# Minibinder variants against a response regulator receiver protein

The target was the response regulator receiver protein from Rhodothermus.

Target sequence: MAEAVTVLLIDDQPLFVQYLLRFLGTEPRIEIVGVAHKAEEAVTLSQALQPEVILLDLSMPGQSGMDVLPKIREAAPHSYIIVLTSHDSEWYQDQARRRGADAFVSKHEVLERLVQVILERPVQ

Starting binder sequence: PSEREIVFAQMEQLLDELKELVPGSKDYKEDKRTFDGLMAKFDEAEKNFDAPDALANMKKLRLEIFRLFFKIIQ

Predicted structure:
Amino acid sequence: MAEAVTVLLIDDQPLFVQYLLRFLGTEPRIEIVGVAHKAEEAVTLSQALQPEVILLDLSMPGQSGMDVLPKIREAAPHSYIIVLTSHDSEWYQDQARRRGADAFVSKHEVLERLVQVILERPVQ
Amino acid sequence: PSEREIVFAQMEQLLDELKELVPGSKDYKEDKRTFDGLMAKFDEAEKNFDAPDALANMKKLRLEIFRLFFKIIQ
Repeated sequence: MAEAVTVLLIDDQPLFVQYLLRFLGTEPRIEIVGVAHKAEEAVTLSQALQPEVILLDLSMPGQSGMDVLPKIREAAPHSYIIVLTSHDSEWYQDQARRRGADAFVSKHEVLERLVQVILERPVQ
Repeated sequence: PSEREIVFAQMEQLLDELKELVPGSKDYKEDKRTFDGLMAKFDEAEKNFDAPDALANMKKLRLEIFRLFFKIIQ
């Protein structure tokens, strides 16, 4: 009886959040433990929940996700941080990785890749 | 409820919501055509609900339904 992977979703787009949660909910090996819609909430919930996986959209309003990423990494040092992004440049991914990101999944590839990336993450 | 009944209900609810989104989609003609095709497949899934491969086929259809959702909302 394997425990589900705990996931925190950080994204401020209401329809994307709604349908991503419903899509991820079809996978019993994944448990969504929280949703944050803005940067301060993201840091607070990361620290409180210590999820195994954090799904982070870098395009949140107010504060750039690149700026909040180190704060999330500090709040949840052991979480596997997956950036959800439309940016695919090596420079952009390198900048995010230096700030604490572990993986990248395009929002256009969520249905094809996201569950696999969550479930096959390296476990420490 | 059985897994078949759960997946079937999920598809029904998703299709009802898609019906409200498609009229406003950026690519209306293509998305309307795709939606009409999904509705036809849903009707066939209902007719074949008790078939041996029904659950697997419904899970594939559910994924197609999600694909149209994510196309429209992005």

All structures and binding effects described here were computed, and none was measured experimentally.

## Round 1: F70M

Binder F70, in helix 3, lay against target F16, Y19, L20 and L111. Where F70M was made, the binder's predicted affinity slipped. The binder shifted on the target, and M70 reached only F16 and K107. Binder R62 traded target T26 for L111, while binder F66 traded target R22 and F23 for Y19 and H108. Flexible methionine probably filled this hydrophobic patch less well than a rigid ring. The starting design remained the template for further changes.

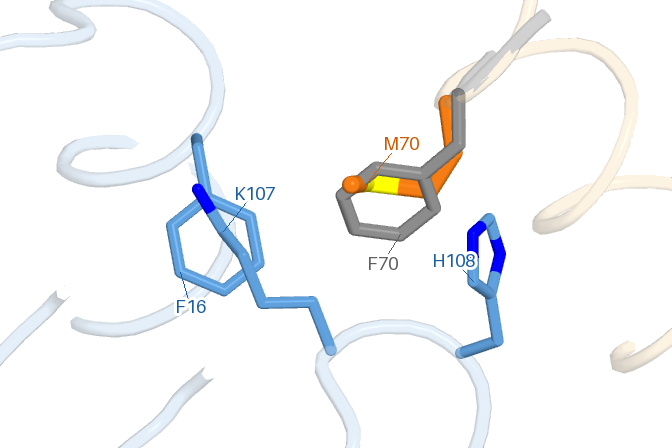
F70M near target F16, K107 and H108, with the earlier binder superimposed on the new pose (old side chain gray, new one orange, target residues blue). Dashes in these pictures mark polar contacts in a single prediction; the text counts only contacts that most of the models share.

## Round 2: Q74L

Q74, in the loop ending the binder, only grazed target K107 and H108. Under Q74L, the modelled affinity moved sharply upward. L74 settled against both residues and also reached target F16. Leucine likely extended the hydrophobic interface by covering the two rings and the nonpolar stem of the lysine, surfaces less suited to a polar amide. This variant became the template.

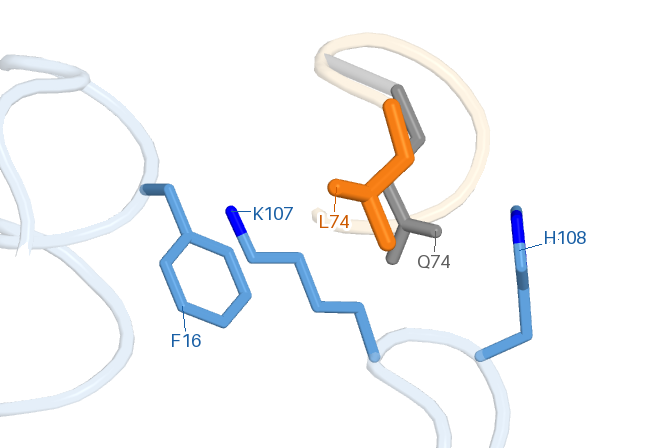
Q74L beside target F16, K107 and H108.

## Round 3: F69Y

Binder F69, in helix 3, rested on target Y19. After F69Y, the computed affinity for the target was much lower. Y69 still met Y19, although binder L14 no longer did. The added hydroxyl may have been hard to accommodate beside the target ring, but the contacts alone did not explain so large a drop. The change was discarded.

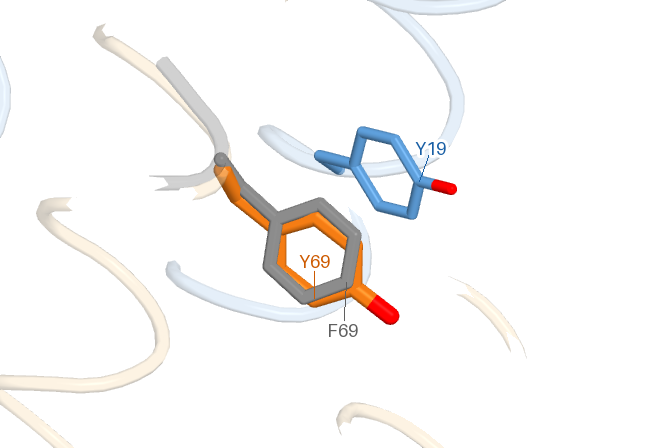
F69Y next to target Y19.

## Round 4: P23K and D50N

Neither binder P23, in helix 1, nor D50, in a loop, touched the target consistently. The P23K/D50N variant showed improved predicted binding. K23 and N50 also made no lasting contact, so the interface offered no explanation. Replacing a helical proline or making the binder's net charge more positive might have helped, but neither change was tested alone. Both entered the template.

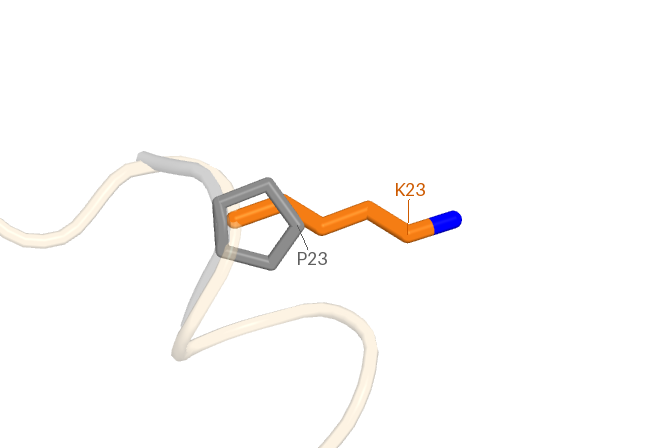
P23K, with no target residue near enough to draw.

## Round 5: Q13E and K29D

Binder Q13, in helix 1, brushed target R22, whereas binder K29, in helix 2, had no stable partner on the target. With Q13E and K29D, the predicted affinity was essentially preserved. E13 remained marginal to R22 despite their opposite charges, and D29 stayed out of the interface. The template was kept.

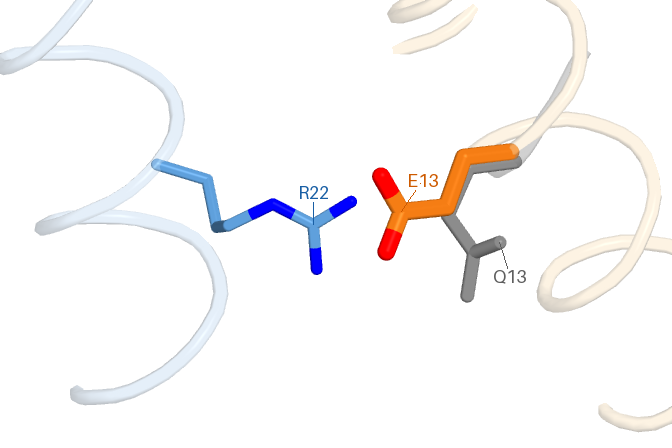
Q13E near target R22.

## Round 6: E12T

Binder E12, in helix 1, made no persistent contact with the target. Under E12T, the computed affinity hardly moved. T12 made none either, which suggested that the lost charge had contributed little. The change was not retained.

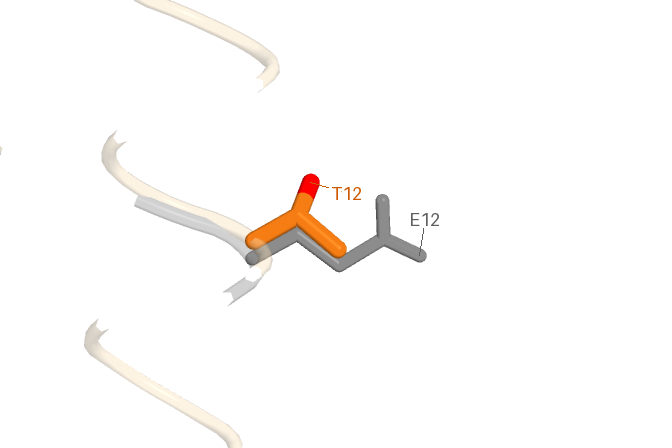
E12T, with no target residue within drawing distance.

## Round 7: L74Q

The binder's terminal L74 lay against target F16, K107 and H108. After L74Q restored the original residue, the predicted affinity was lower. Glutamine lost F16 and only skimmed K107 and H108. This agreed with round 2 in suggesting that the patch preferred a nonpolar partner, and the template kept L74.

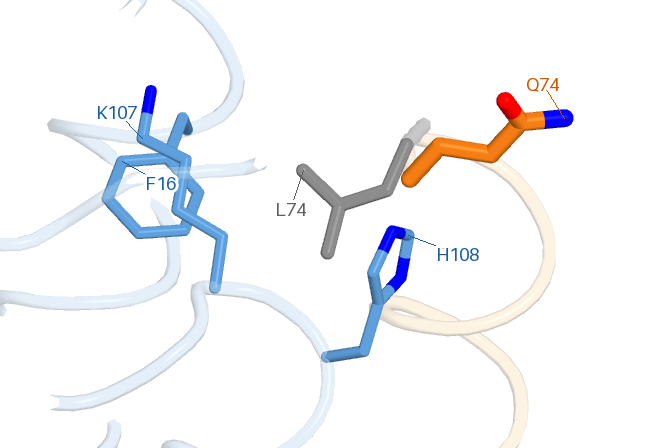
L74Q beside target F16, K107 and H108.

## Round 8: F70Y

In helix 3 of the template, F70 contacted target F16, Y19, L20 and L111. The F70Y variant showed greatly reduced modelled binding. Y70 still lay against F16, Y19 and L111, and formed hydrogen bonds to the backbone of target Y19 and L20. Those bonds probably did not repay the cost of stripping water from a hydroxyl and fitting it into a snug hydrophobic site. F70 was retained.

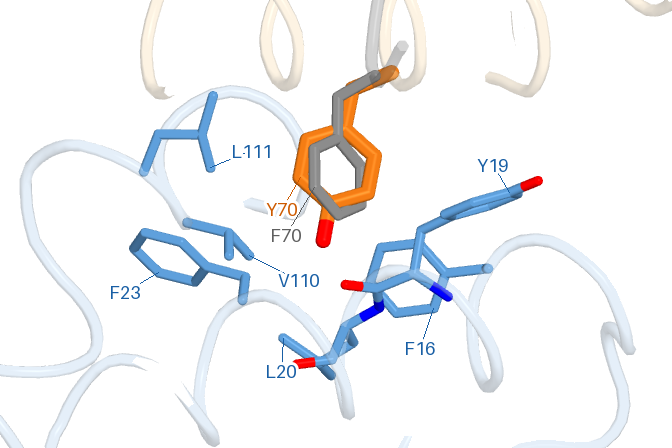
F70Y among target F16, Y19, L20, F23, V110 and L111.

## Round 9: F69I

The ring of binder F69, in helix 3, leaned on target Y19. Where F69I was made, the predicted affinity climbed. I69 kept that contact, and binder L21 and I73 gained contacts with Y19 relative to the template. A smaller, wholly nonpolar side chain may have let its neighbours close around the target tyrosine, as neither phenylalanine nor tyrosine had. F69I was carried forward.

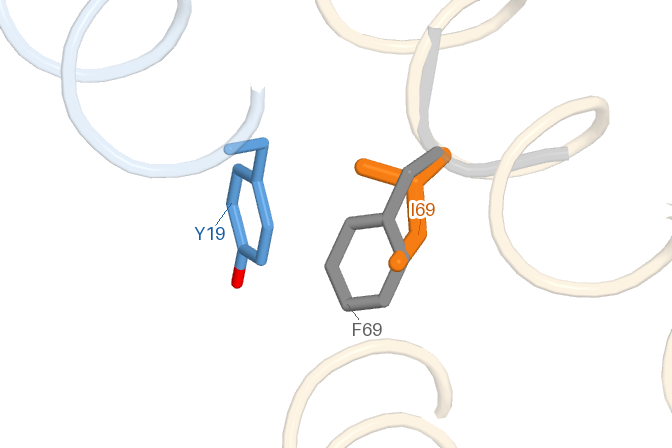
F69I next to target Y19.

## Round 10: F70V and I73W

In helix 3, binder F70 touched target F16, Y19, L20, V110 and L111, and binder I73 touched target L15 and Y19. Under F70V and I73W together, the computed affinity moved steeply downward. The binder could not be placed reliably, so no new contacts could be assigned. Valine may have left a cavity, or tryptophan may have crowded the interface, but the two effects could not be separated. Both changes were dropped.

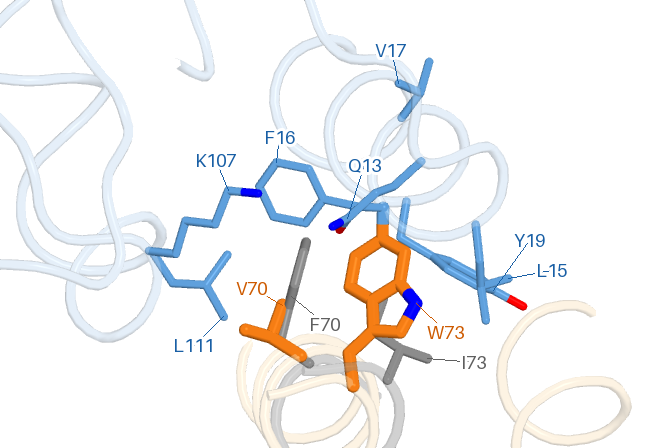
F70V and I73W with target Q13, L15, F16, V17, Y19, K107 and L111.

## Round 11: L14M

Binder L14, in helix 1, sat against target Y19. After L14M, the predicted affinity was about the same. M14 left Y19 and lightly touched target R22, while binder E17 stopped resting against Y19. These nonpolar contacts from helix 1 therefore seemed to contribute little on their own. The template kept L14.

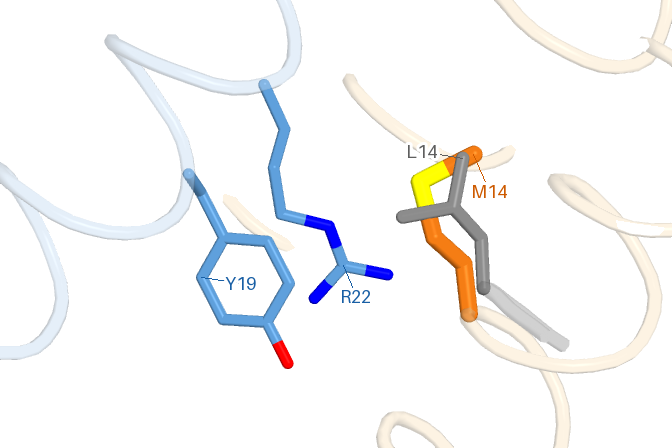
L14M near target Y19 and R22.

## Round 12: Q13E

Binder Q13, in helix 1 and at the fringe of target R22, was now changed alone. The Q13E variant showed essentially unchanged predicted binding. This time E13 formed a salt bridge with R22. Ion pairs at the edge of an interface compete with water, and binder E17 already paired with R22, so another partner probably added little. The template stayed as it was.

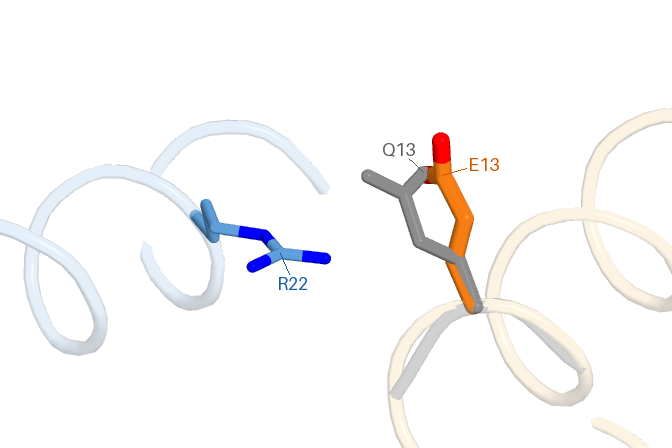
Q13E beside target R22.

## Round 13: L14W and R62S

Binder L14, in helix 1, contacted target Y19, and binder R62, in helix 3, contacted target T26. Where L14W and R62S were made, the modelled affinity fell substantially. W14 lay against T26, and S62 had no lasting contact. Binder E17 no longer rested against Y19, and binder L63 and R67 lost target L111. The bulky indole, the loss of the long arginine, or both may have disturbed how the helices sat on the target. Neither change was kept.

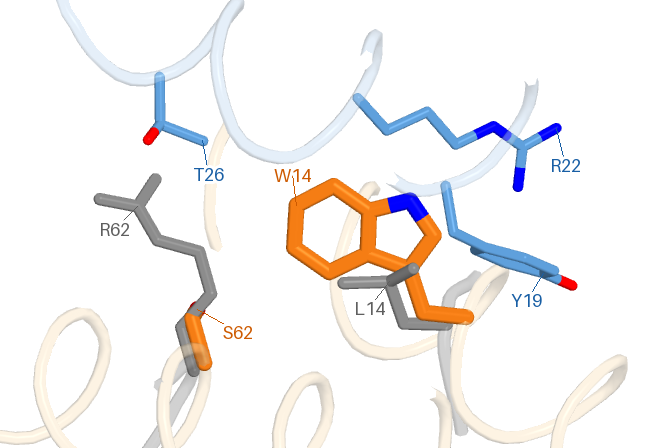
L14W and R62S with target Y19, R22 and T26.

## Round 14: Q13I and L63F

Binder Q13, in helix 1, grazed target R22, and binder L63, in helix 3, met target L111. Under Q13I and L63F, the predicted affinity did not move appreciably. I13 stayed at the margin of R22, while F63 reached target F23 as well as L111. The extra contact may have been too peripheral to matter, although offsetting effects could not be excluded. The template was unchanged.

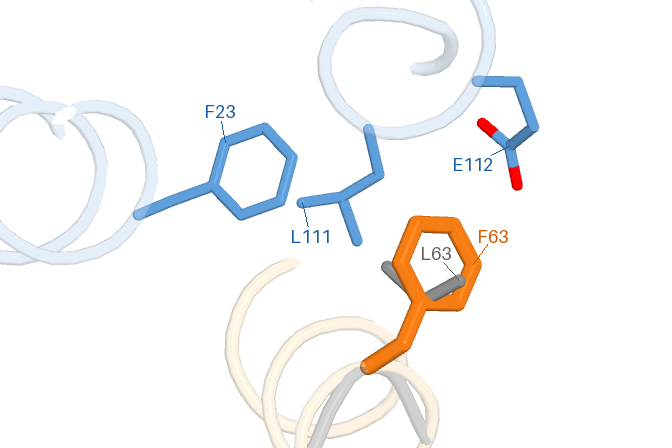
L63F near target F23, L111 and E112.

## Round 15: L21G and R67K

Binder L21, in helix 1, touched target Y19. Binder R67, in helix 3, lay along target L111 and formed a salt bridge with target E112. After L21G and R67K, the computed affinity was roughly the same. G21 lost Y19, K67 kept L111 without the salt bridge, and binder L63 lost L111. These interactions appeared dispensable, at least in this combination. Neither change was adopted.

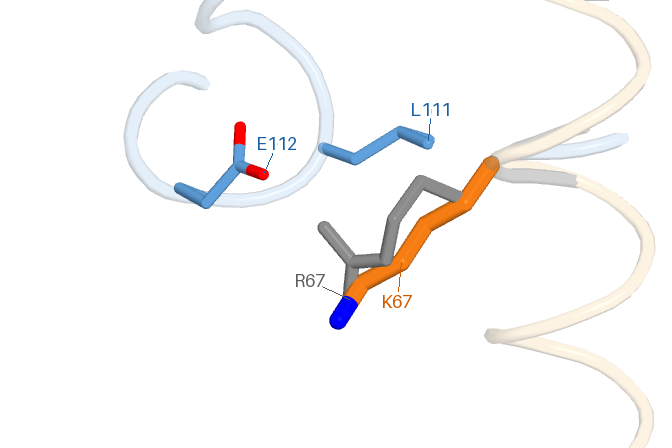
R67K beside target L111 and E112.

## Round 16: G24K

Binder G24, in helix 1, had no consistent contact with the target. The G24K variant showed about the same predicted binding. K24 found no partner either, so the position probably lay outside the binding surface. The template kept G24.

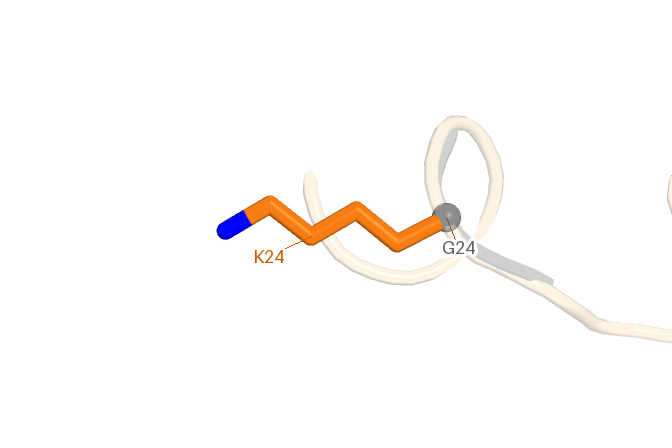
G24K, with no target residue close enough to appear.

## Round 17: L14E and F66S

Binder L14, in helix 1, rested on target Y19, and binder F66, in helix 3, covered target R22, F23 and L111. Where L14E and F66S were made, the predicted affinity dropped sharply. E14 formed a salt bridge with R22, and S66 retained only L111. Binder R62 lost target T26, and binder L63 and R67 lost L111. The new ion pair apparently could not replace the missing hydrophobic surface, though each change's share of the loss was unresolved. Both were discarded.

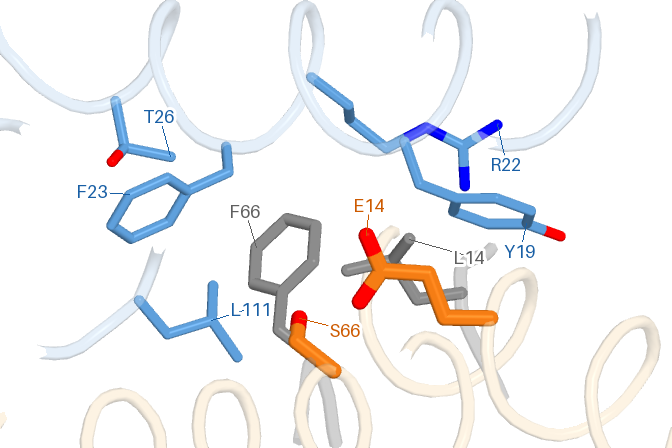
F66S and L14E with target Y19, R22, F23, T26 and L111.

## Final design: P23K, D50N, F69I and Q74L

The best design was the template established in round 9. Its predicted binding was far stronger than that of the starting design, and its interface was modelled with confidence.

Final binder sequence: PSEREIVFAQMEQLLDELKELVKGSKDYKEDKRTFDGLMAKFDEAEKNFNAPDALANMKKLRLEIFRLIFKIIL

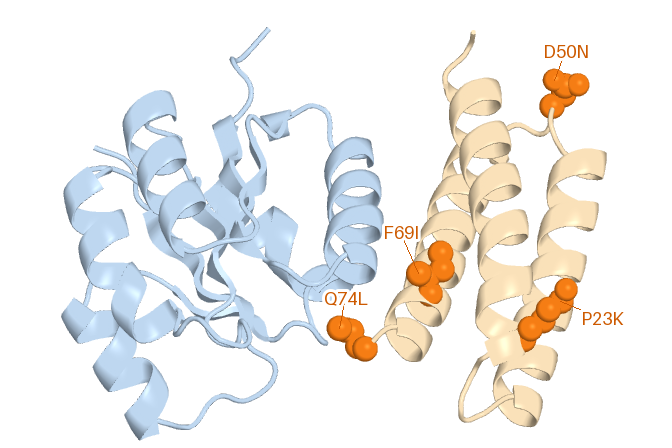
The final complex, with the target pale blue, the binder pale orange and side chains that differ from the start shown as orange spheres.

## What the predictions favored

The predictions favored a hydrophobic face along binder helix 3, centred on F70 against target F16, Y19, L20, V110 and L111. Phenylalanine suited this position better than methionine and much better than tyrosine. Aliphatic residues did well nearby: isoleucine at binder position 69 against target Y19, and leucine at position 74 against target F16, K107 and H108.

Binder F66 extended this face over target R22, F23 and L111, binder I73 covered target L15 and Y19, and binder R62 reached target T26. Each was replaced only within a pair of changes that scored poorly, so the case for keeping an aromatic ring at 66, a compact aliphatic group at 73 and a long side chain at 62 was less direct. From helix 1, binder E17 made a hydrogen bond to target Y19 and a salt bridge to R22, but was never varied. Away from the interface, P23K and D50N were favored as a pair.

The predictions argued against adding a ring hydroxyl at binder position 69 or 70, placing a polar amide at 74, or combining a shortened helix 3 side chain with a bulky or charged replacement at 14 or 73. Gaining a salt bridge to target R22 or losing one to target E112 could leave predicted affinity about the same, so close nonpolar fit appeared to matter more than additional charge pairing.